Designing a minibinder against PilT

A phenylalanine on one of the target's helices anchors the site explored here, a patch of oily side chains bordered by charged ones. The target is the twitching motility protein PilT from Skermanella stibiiresistens, possibly just one domain of it, and the binder is an 82-residue minibinder. All structures and outcomes here are computer predictions, and none has been checked by experiment.

Target sequence: MLLDTHVLVWLFEGLSRLGDQARQMTANHFSANRVMVSAISFWEIAMLAQRGKILDRVDTAAWRETVLSIGLVEIPMTGRIGVAAAHLFDFHPDPADRIIVATALSENAPLLTADRKILAWSGHLATFDATT

Starting binder: GPVSPEKEAIIRQLVADYDPDDLPAFLRQIKANNFSGADIVRAAELLKEKGGSKAAALVIRFYLPMFARDDPAYKRLKEIAQ

Modelled complex:
């Protein structure tokens, strides 16, 4: 299961927006070493932290190292994923969202997200609402 | 399940070697040993004995979201963090 960027933040920052079903799914996939995150999510987190939006006064490189050390699987941004992200039909133009969705498709993995545009997208991606 | 004597010995060594300035090294050792929820609970208990609530709370913060709320490990980790 791939986590969207905001889900990754919610998990480790103790935020209440994550629903009970999403927590159960995360726990089940974690026990199987199948909780995944895109490398682009750490870029998004670093940019938001630099702008003071999240992770107040946190070294984002150290935060990433800590998160991965518990056993989350980081999926790299390959050229193949980049091309697949550009080719998403009838999808919202945000580059990070495109990379995350293409990564989930490449891994044949469901995406856990609260993003309404991703949840509503008609593509061949299994999605789960992180707020349920 | 209960922590095996083999896992107990490994956990005690990891806790003895714990460096609060290198949390990722400790977490990687837990991952490398394929510890169960019970093993992680035992590590947190021993950390609290050695270094107090602050040492245990830092490790618990990153594991707690990885357990279902009805998991015995979740309930026990919350108790230790108090």
């Amino acid at each position: 299961m791939l986590l969207d960027t905001h889900v990754l933040v919610w998990l480790f920052e103790g935020l209440s927006r994550l629903g009970d079903q999403a927590r159960q799914m995360t726990a089940n996939h974690f026990s199987a070493n199948r909780v995944m995150v895109s490398a682009i999510s750490f870029w998004e987190i670093a940019m938001l932290a630099q702008r003071g939006k999240i992770l107040d006064r946190v070294d984002t490189a150290a935060w990433r190292e800590t998160v991965l050390s518990i056993g989350l699987v980081e999926i790299p941004m390959t050229g193949r994923i980049g091309v697949a992200a550009a080719h998403l039909f009838d999808f919202h133009p945000d580059p990070a969202d495109r990379i995350i969705v293409a990564t989930a498709l490449s891994e044949n993995a469901p995406l856990l997200t609260a993003d309404r545009k991703i949840l509503a997208w008609s593509g061949h991606l299994a999605t789960f609402d992180a707020t349920t | 399940g209960p922590v095996s004597p083999e896992k107990e010995a490994i956990i005690r060594q990891l806790v003895a070697d714990y460096d609060p300035d290198d949390l990722p090294a400790f977490l990687r050792q837990i991952k490398a040993n394929n510890f169960s929820g019970a093993d992680i609970v035992r590590a947190a208990e021993l950390l609290k004995e050695k270094g107090g609530s602050k040492a245990a709370a830092l490790v618990i913060r990153f594991y707690l979201p990885m357990f279902a709320r009805d998991d015995p490990a979740y309930k026990r980790l919350k108790e230790i963090a108090q």

That phenylalanine is the target's Phe12, which forms the nonpolar patch together with Leu11, Phe30 and Ile70. In the starting model, the binder's fourth helix and the loop after it cover this patch, while its second helix lies along the target's Glu65, Thr66, Ser69 and Ile70. Every swap is made in the binder, and each candidate is built on and compared with the running best, which at first is the starting design.

Is the Arg28Gln variant predicted to be a stronger binder?

Result: No, it is predicted to be weaker, and the starting design stays. Arg28, on the binder's second helix, forms a salt bridge with the target's Glu65 and rests against Ser69. Glutamine is shorter and uncharged, so the bridge goes and only a faint touch on Ser69 remains. The binder's Pro65 picks up the target's Phe12, while its Pro24 leaves Thr66. The lost charge pair is the likeliest cause of the drop.

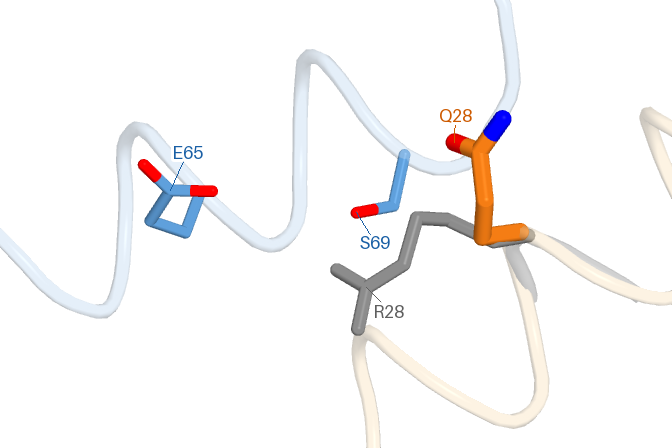
Arg28Gln beside the target's Glu65 and Ser69, with the old side chain in gray, the new one in orange and target residues in blue. Throughout, dashed lines are the polar contacts of just the one model drawn; only those that persist from model to model count as bonds in the text.

Is predicted binding increased, decreased or unchanged by Lys31Asn/Met66Tyr?

Result: Decreased, by a wide margin, and neither swap is kept. Lys31, on the second helix, hydrogen-bonds to the target's Asn33 and lies against Gly71. Met66, in the loop after the fourth helix, nestles among the target's Leu11, Phe12, Phe30 and Ile70. The candidate cannot be placed reliably on the target, so its contacts are unknown. Asparagine may be too short, or tyrosine's hydroxyl may be unwelcome among oily neighbours, but this candidate cannot separate the two.

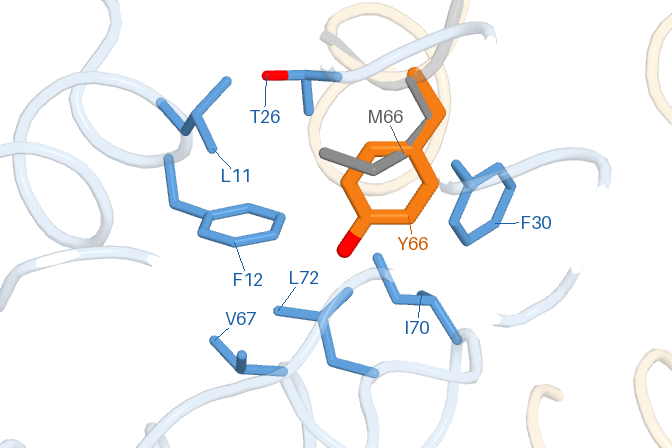
Met66Tyr, laid onto the earlier design's pose, among the target's Leu11, Phe12, Phe30 and Ile70.

What is the verdict on Met66Phe?

Result: Beneficial in the prediction, and this becomes the running best. Phenylalanine keeps methionine's contacts with the target's Leu11, Phe12, Phe30 and Ile70 and extends to Thr26 and Leu72. The binder's Pro65 also settles against Phe12 and Leu15, and its Tyr74 gains a hydrogen bond to the target's Arg23. A broad, rigid, nonpolar ring probably fills this pocket more completely than a slender, flexible chain.

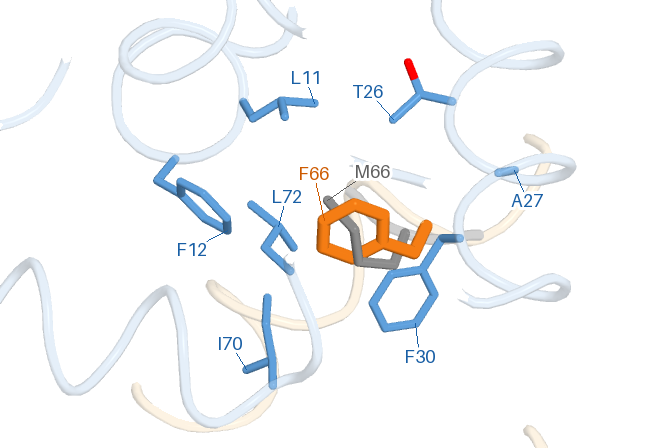
Met66Phe among the target's Leu11, Phe12, Thr26, Phe30, Ile70 and Leu72.

What's the likely effect of Ala44Met?

Result: Likely no real change in binding, and the swap is not carried forward. Position 44 is on the binder's third helix, where neither alanine nor methionine makes lasting contact with the target. The extra nonpolar bulk apparently has nothing on PilT to work against.

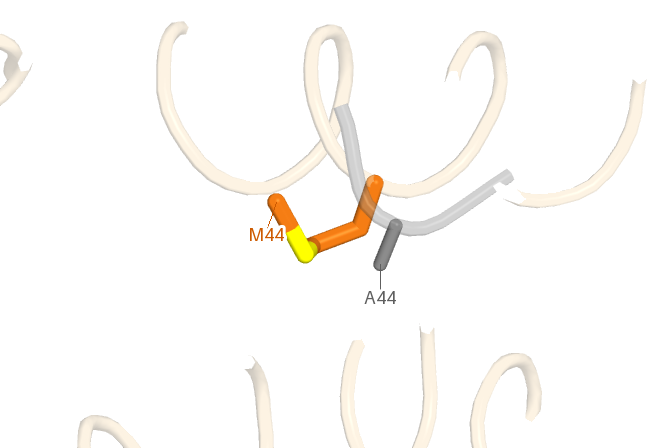
Ala44Met, with no target residue near enough to be drawn.

Should Leu27Val be avoided?

Result: Yes, predicted binding drops sharply, so leucine stays. Leu27, on the second helix, leans on the target's Ser69 and Ile70. With valine, the model finds no convincing arrangement of the complex. Valine is shorter and branches next to the backbone, so it may fail to span the gap, and it also tends to suit a helix less well.

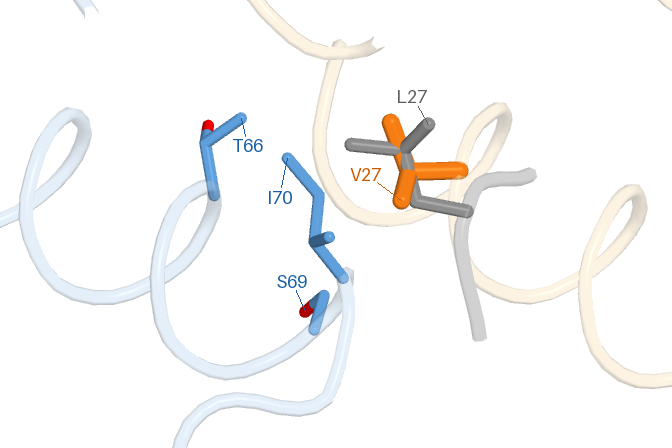
Leu27Val facing the target's Thr66, Ser69 and Ile70.

I need a binder predicted to be at least as good as the running best. Does the Arg28Leu variant clear that bar?

Result: No, it falls far short and is set aside. In the running best, Arg28 pairs with the target's Glu65 and both touches and hydrogen-bonds to Ser69. Leucine can supply neither charge nor hydrogen bond, and the modelled pose becomes too uncertain to read. Taken with the glutamine candidate, this suggests that the position needs a long, positively charged side chain.

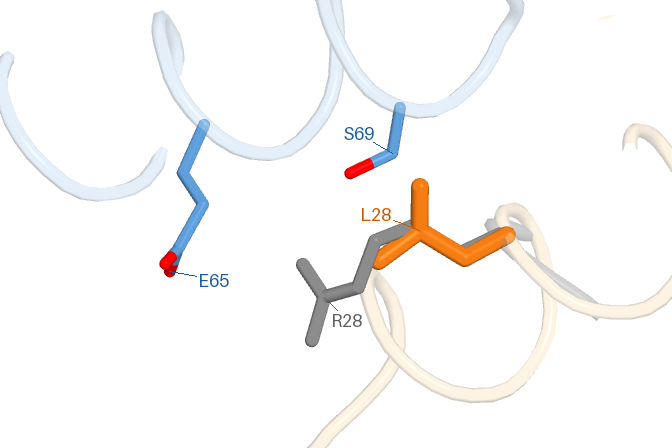
Arg28Leu next to the target's Glu65 and Ser69.

Does Leu27Phe make a stronger binder in the model?

Result: Yes, it is predicted to be stronger, and it joins Phe66 in the running best. The ring retains leucine's hold on the target's Ser69 and Ile70 and also reaches Thr66. The gain comes despite lost hydrogen bonds, from the binder's Arg28 to Ser69 and from its Tyr74 to Arg23. With valine far worse than leucine and phenylalanine better, this spot seems to reward a side chain that covers more of the target's helix.

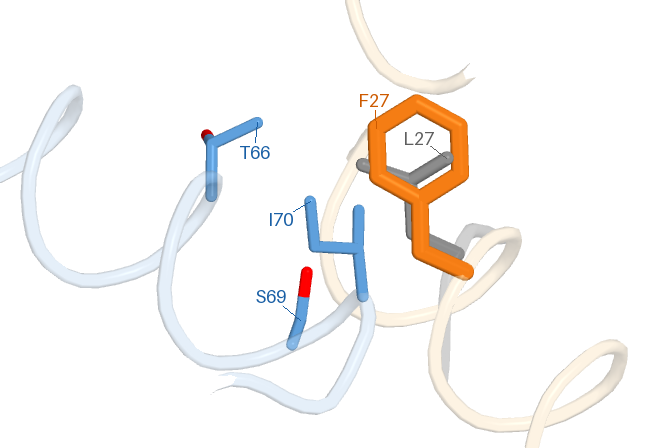
Leu27Phe against the target's Thr66, Ser69 and Ile70.

How does Phe66Tyr affect predicted binding: is it increased, decreased or unchanged?

Result: Greatly decreased, so phenylalanine stays. Phe66 sits among the target's Leu11, Phe12, Thr26, Phe30, Ile70 and Leu72, and tyrosine holds on to Phe30 alone. Elsewhere, the binder's Phe62 gains the target's Val67 and its Arg28 slips off Ser69. Tyrosine adds only a hydroxyl, but burying that group without a hydrogen-bond partner is costly, and the pocket may also lack room for it. This could account for the earlier Lys31Asn/Met66Tyr result, though the effect of Lys31Asn remains unknown.

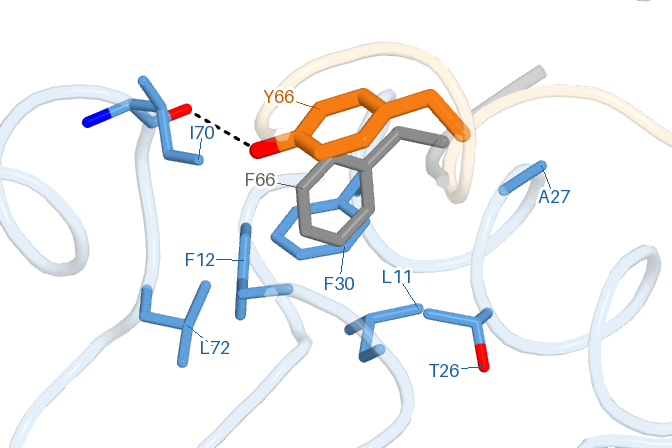
Phe66Tyr with the target's Leu11, Phe12, Thr26, Phe30, Ile70 and Leu72.

And the verdict on Pro65Trp?

Result: Strongly detrimental to predicted binding, and it is not kept. Pro65, in the binder's loop, fits against the target's Leu11, Phe12 and Leu15. Tryptophan keeps Leu11 but trades the others for the polar Ser16 and Arg23, while the binder's Arg61 comes to lean on Phe12. The large ring seems unable to use proline's small niche, and the loop may also miss proline's stiffness.

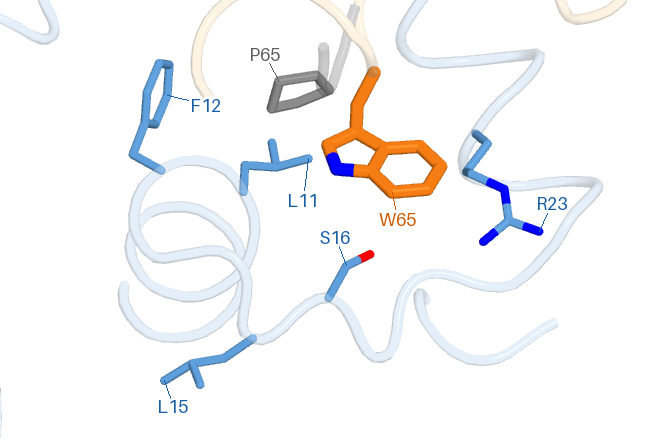
Pro65Trp near the target's Leu11, Phe12, Leu15, Ser16 and Arg23.

What is Phe62Lys likely to do?

Result: Likely a large loss in binding, leaving the running best as it is. Phe62, on the fourth helix, lies across the target's Phe12, Thr66 and Ile70. Lysine still touches Ile70 and hydrogen-bonds to the backbone of Phe12, but the ring's wider packing is gone. The binder's Leu23 also loses Thr66, and its Tyr63 loses Ile70. A hydrogen bond seems poor compensation for putting a charge on this largely nonpolar surface.

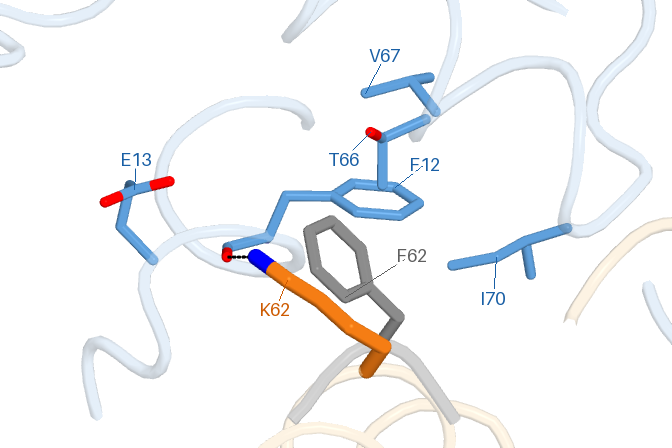
Phe62Lys beside the target's Phe12, Thr66 and Ile70.

Is Phe62Trp/Asp70Ser a combination to avoid?

Result: No, it boosts predicted binding, and both swaps enter the running best. Trp62 preserves the contacts with the target's Phe12, Thr66 and Ile70 and adds the target's Trp63. In the binder's loop, Asp70 has no consistent partner, and serine only grazes the target's Gln24. The binder's Arg61 gains a hydrogen bond to the Phe12 backbone, while its Leu23 leaves Thr66. The larger aromatic surface is a plausible explanation, but removing a negative charge could matter too, and neither swap is tested alone.

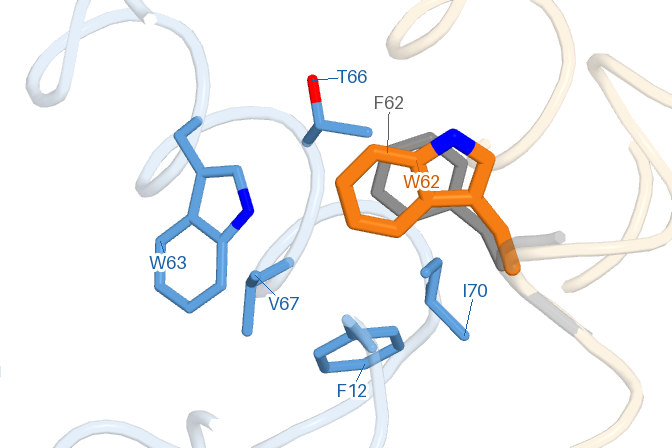
Phe62Trp among the target's Phe12, Trp63, Thr66 and Ile70.

Is the Pro65Thr variant expected at least to match the running best?

Result: No, it falls a long way short, and proline stays. Threonine keeps the target's Leu11 but gives up Phe12 and Leu15. Since a small replacement fares badly just as a large one does, bulk cannot be the whole story. Proline probably contributes both a compact nonpolar ring and a backbone shape that sets up the loop around Phe66.

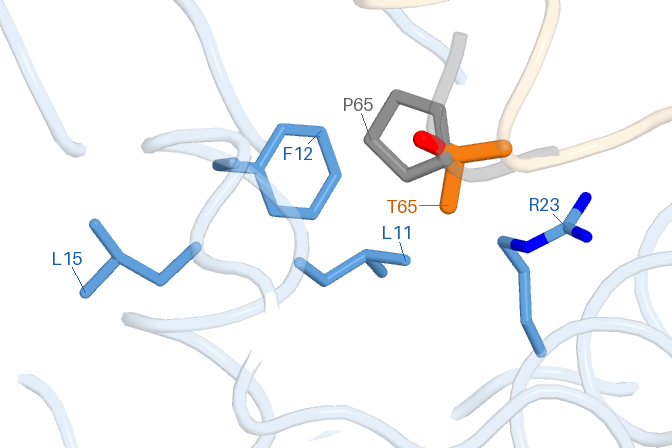
Pro65Thr by the target's Leu11, Phe12 and Leu15.

Is the Phe67Leu variant a stronger binder by prediction?

Result: No, it is predicted to be weaker and is dropped. Phe67, in the same loop, hydrogen-bonds through its backbone to the target's Arg23, whereas leucine only brushes Arg23 and Ala27. The binder also loses the Arg61 hydrogen bond and the Pro65 contact with Phe12, along with the Tyr63 contact with Ile70. Leucine has the same backbone atoms, so the effect is probably indirect, with the phenylalanine ring helping to hold the loop in position.

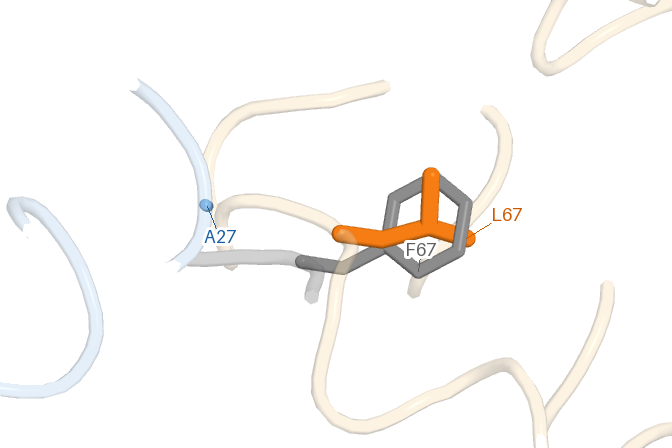
Phe67Leu near the target's Ala27.

Would you class predicted binding with Ala68Glu as increased, decreased or unchanged?

Result: Essentially unchanged, and the running best keeps alanine. This loop residue skims the target's Gln24 and Ala27. Glutamate makes fuller contact with Gln24 but forms no salt bridge. The position appears to lie at the rim, where a charge is tolerated and an added contact earns little.

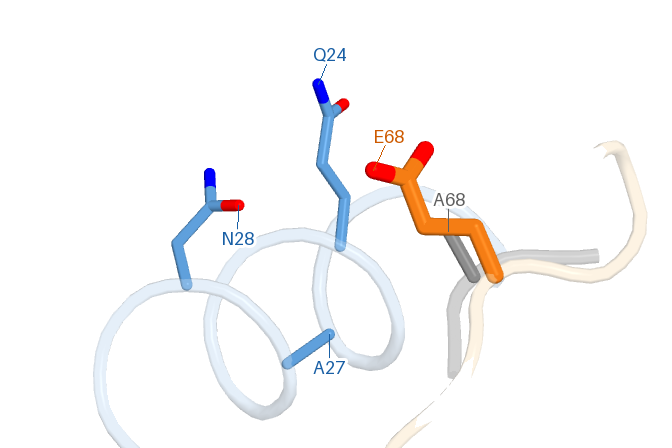
Ala68Glu beside the target's Gln24 and Ala27.

What verdict does Tyr63Glu receive?

Result: Highly detrimental in the prediction, so tyrosine is retained. Tyr63, on the binder's fourth helix, covers the target's Ile70, which glutamate scarcely reaches. The binder's Trp62 gains Val67, and its Arg28 loses Ser69. The likely problem is that a charged group, which prefers water, replaces a ring that shields an oily side chain.

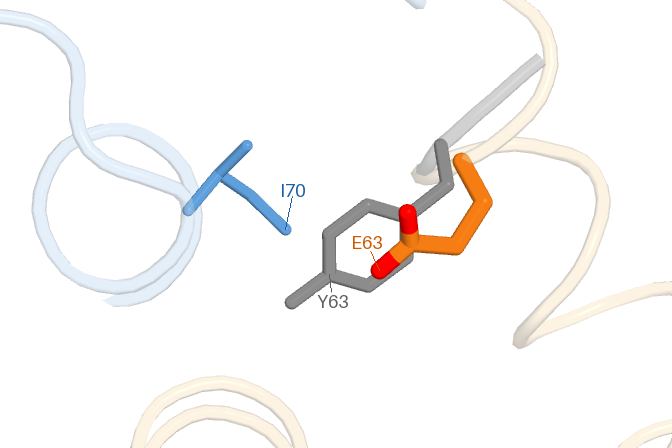
Tyr63Glu next to the target's Ile70.

What's the likely effect of Phe66Tyr now that Trp62 and Ser70 are in the binder?

Result: Likely a heavy loss in binding again, and Phe66 stays. Tyrosine touches the target's Phe30 and Ile70 but loses Leu11, Phe12, Thr26 and Leu72. The binder's Pro65 picks up Phe30, and its Tyr63 leaves Ile70. Seeing the same result in a changed setting supports the inference that this pocket does not accept the hydroxyl.

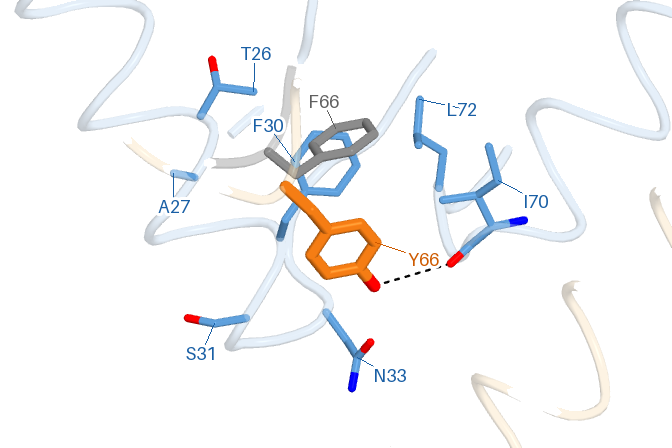
Phe66Tyr with the target's Thr26, Phe30, Ile70 and Leu72.

The best design overall carries Leu27Phe/Phe62Trp/Met66Phe/Asp70Ser. It is predicted to bind far better than the starting design, and its interface is modelled with confidence.

Final binder: GPVSPEKEAIIRQLVADYDPDDLPAFFRQIKANNFSGADIVRAAELLKEKGGSKAAALVIRWYLPFFARSDPAYKRLKEIAQ

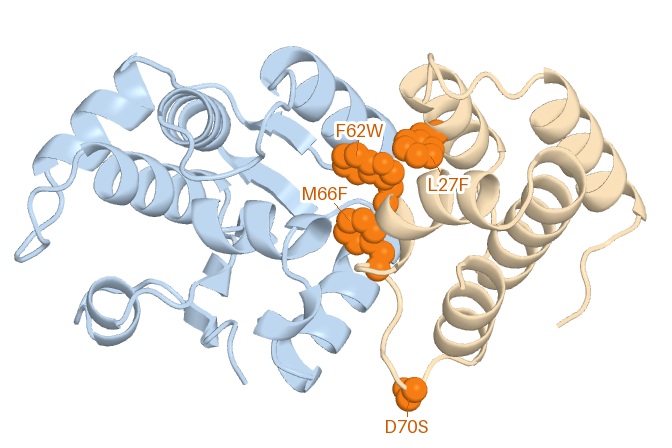
The whole final complex, with the target in pale blue, the binder in pale orange and the side chains that differ from the start as orange spheres.

So what does this target want from a binder? The predictions favor an aromatic core over the patch around the target's Phe12 and Ile70. In the binder, that means phenylalanine at 66 to fill the pocket, phenylalanine at 27 along the target's helix, tyrosine at 63 over Ile70, and a large ring at 62, where tryptophan is favored in combination with Ser70. They also favor keeping Pro65 and Phe67, which probably shape the binding loop, and Arg28 opposite the target's Glu65. The binder's Lys31, Arg61 and Arg69 make polar links to the target's Asn33, Glu13 and Asp20 respectively, though their separate worth is untested and Arg69 also sits near the like-charged Arg23.

The predictions argue against tyrosine at 66, lysine at 62, glutamate at 63, valine at 27, replacing Pro65 or Phe67, and removing the charge at 28. The swaps tried at 44 and 68 make little difference, so the modelled gains lie mainly in fitting nonpolar rings closely to the centre of the site while keeping the salt bridge to Glu65 at its edge.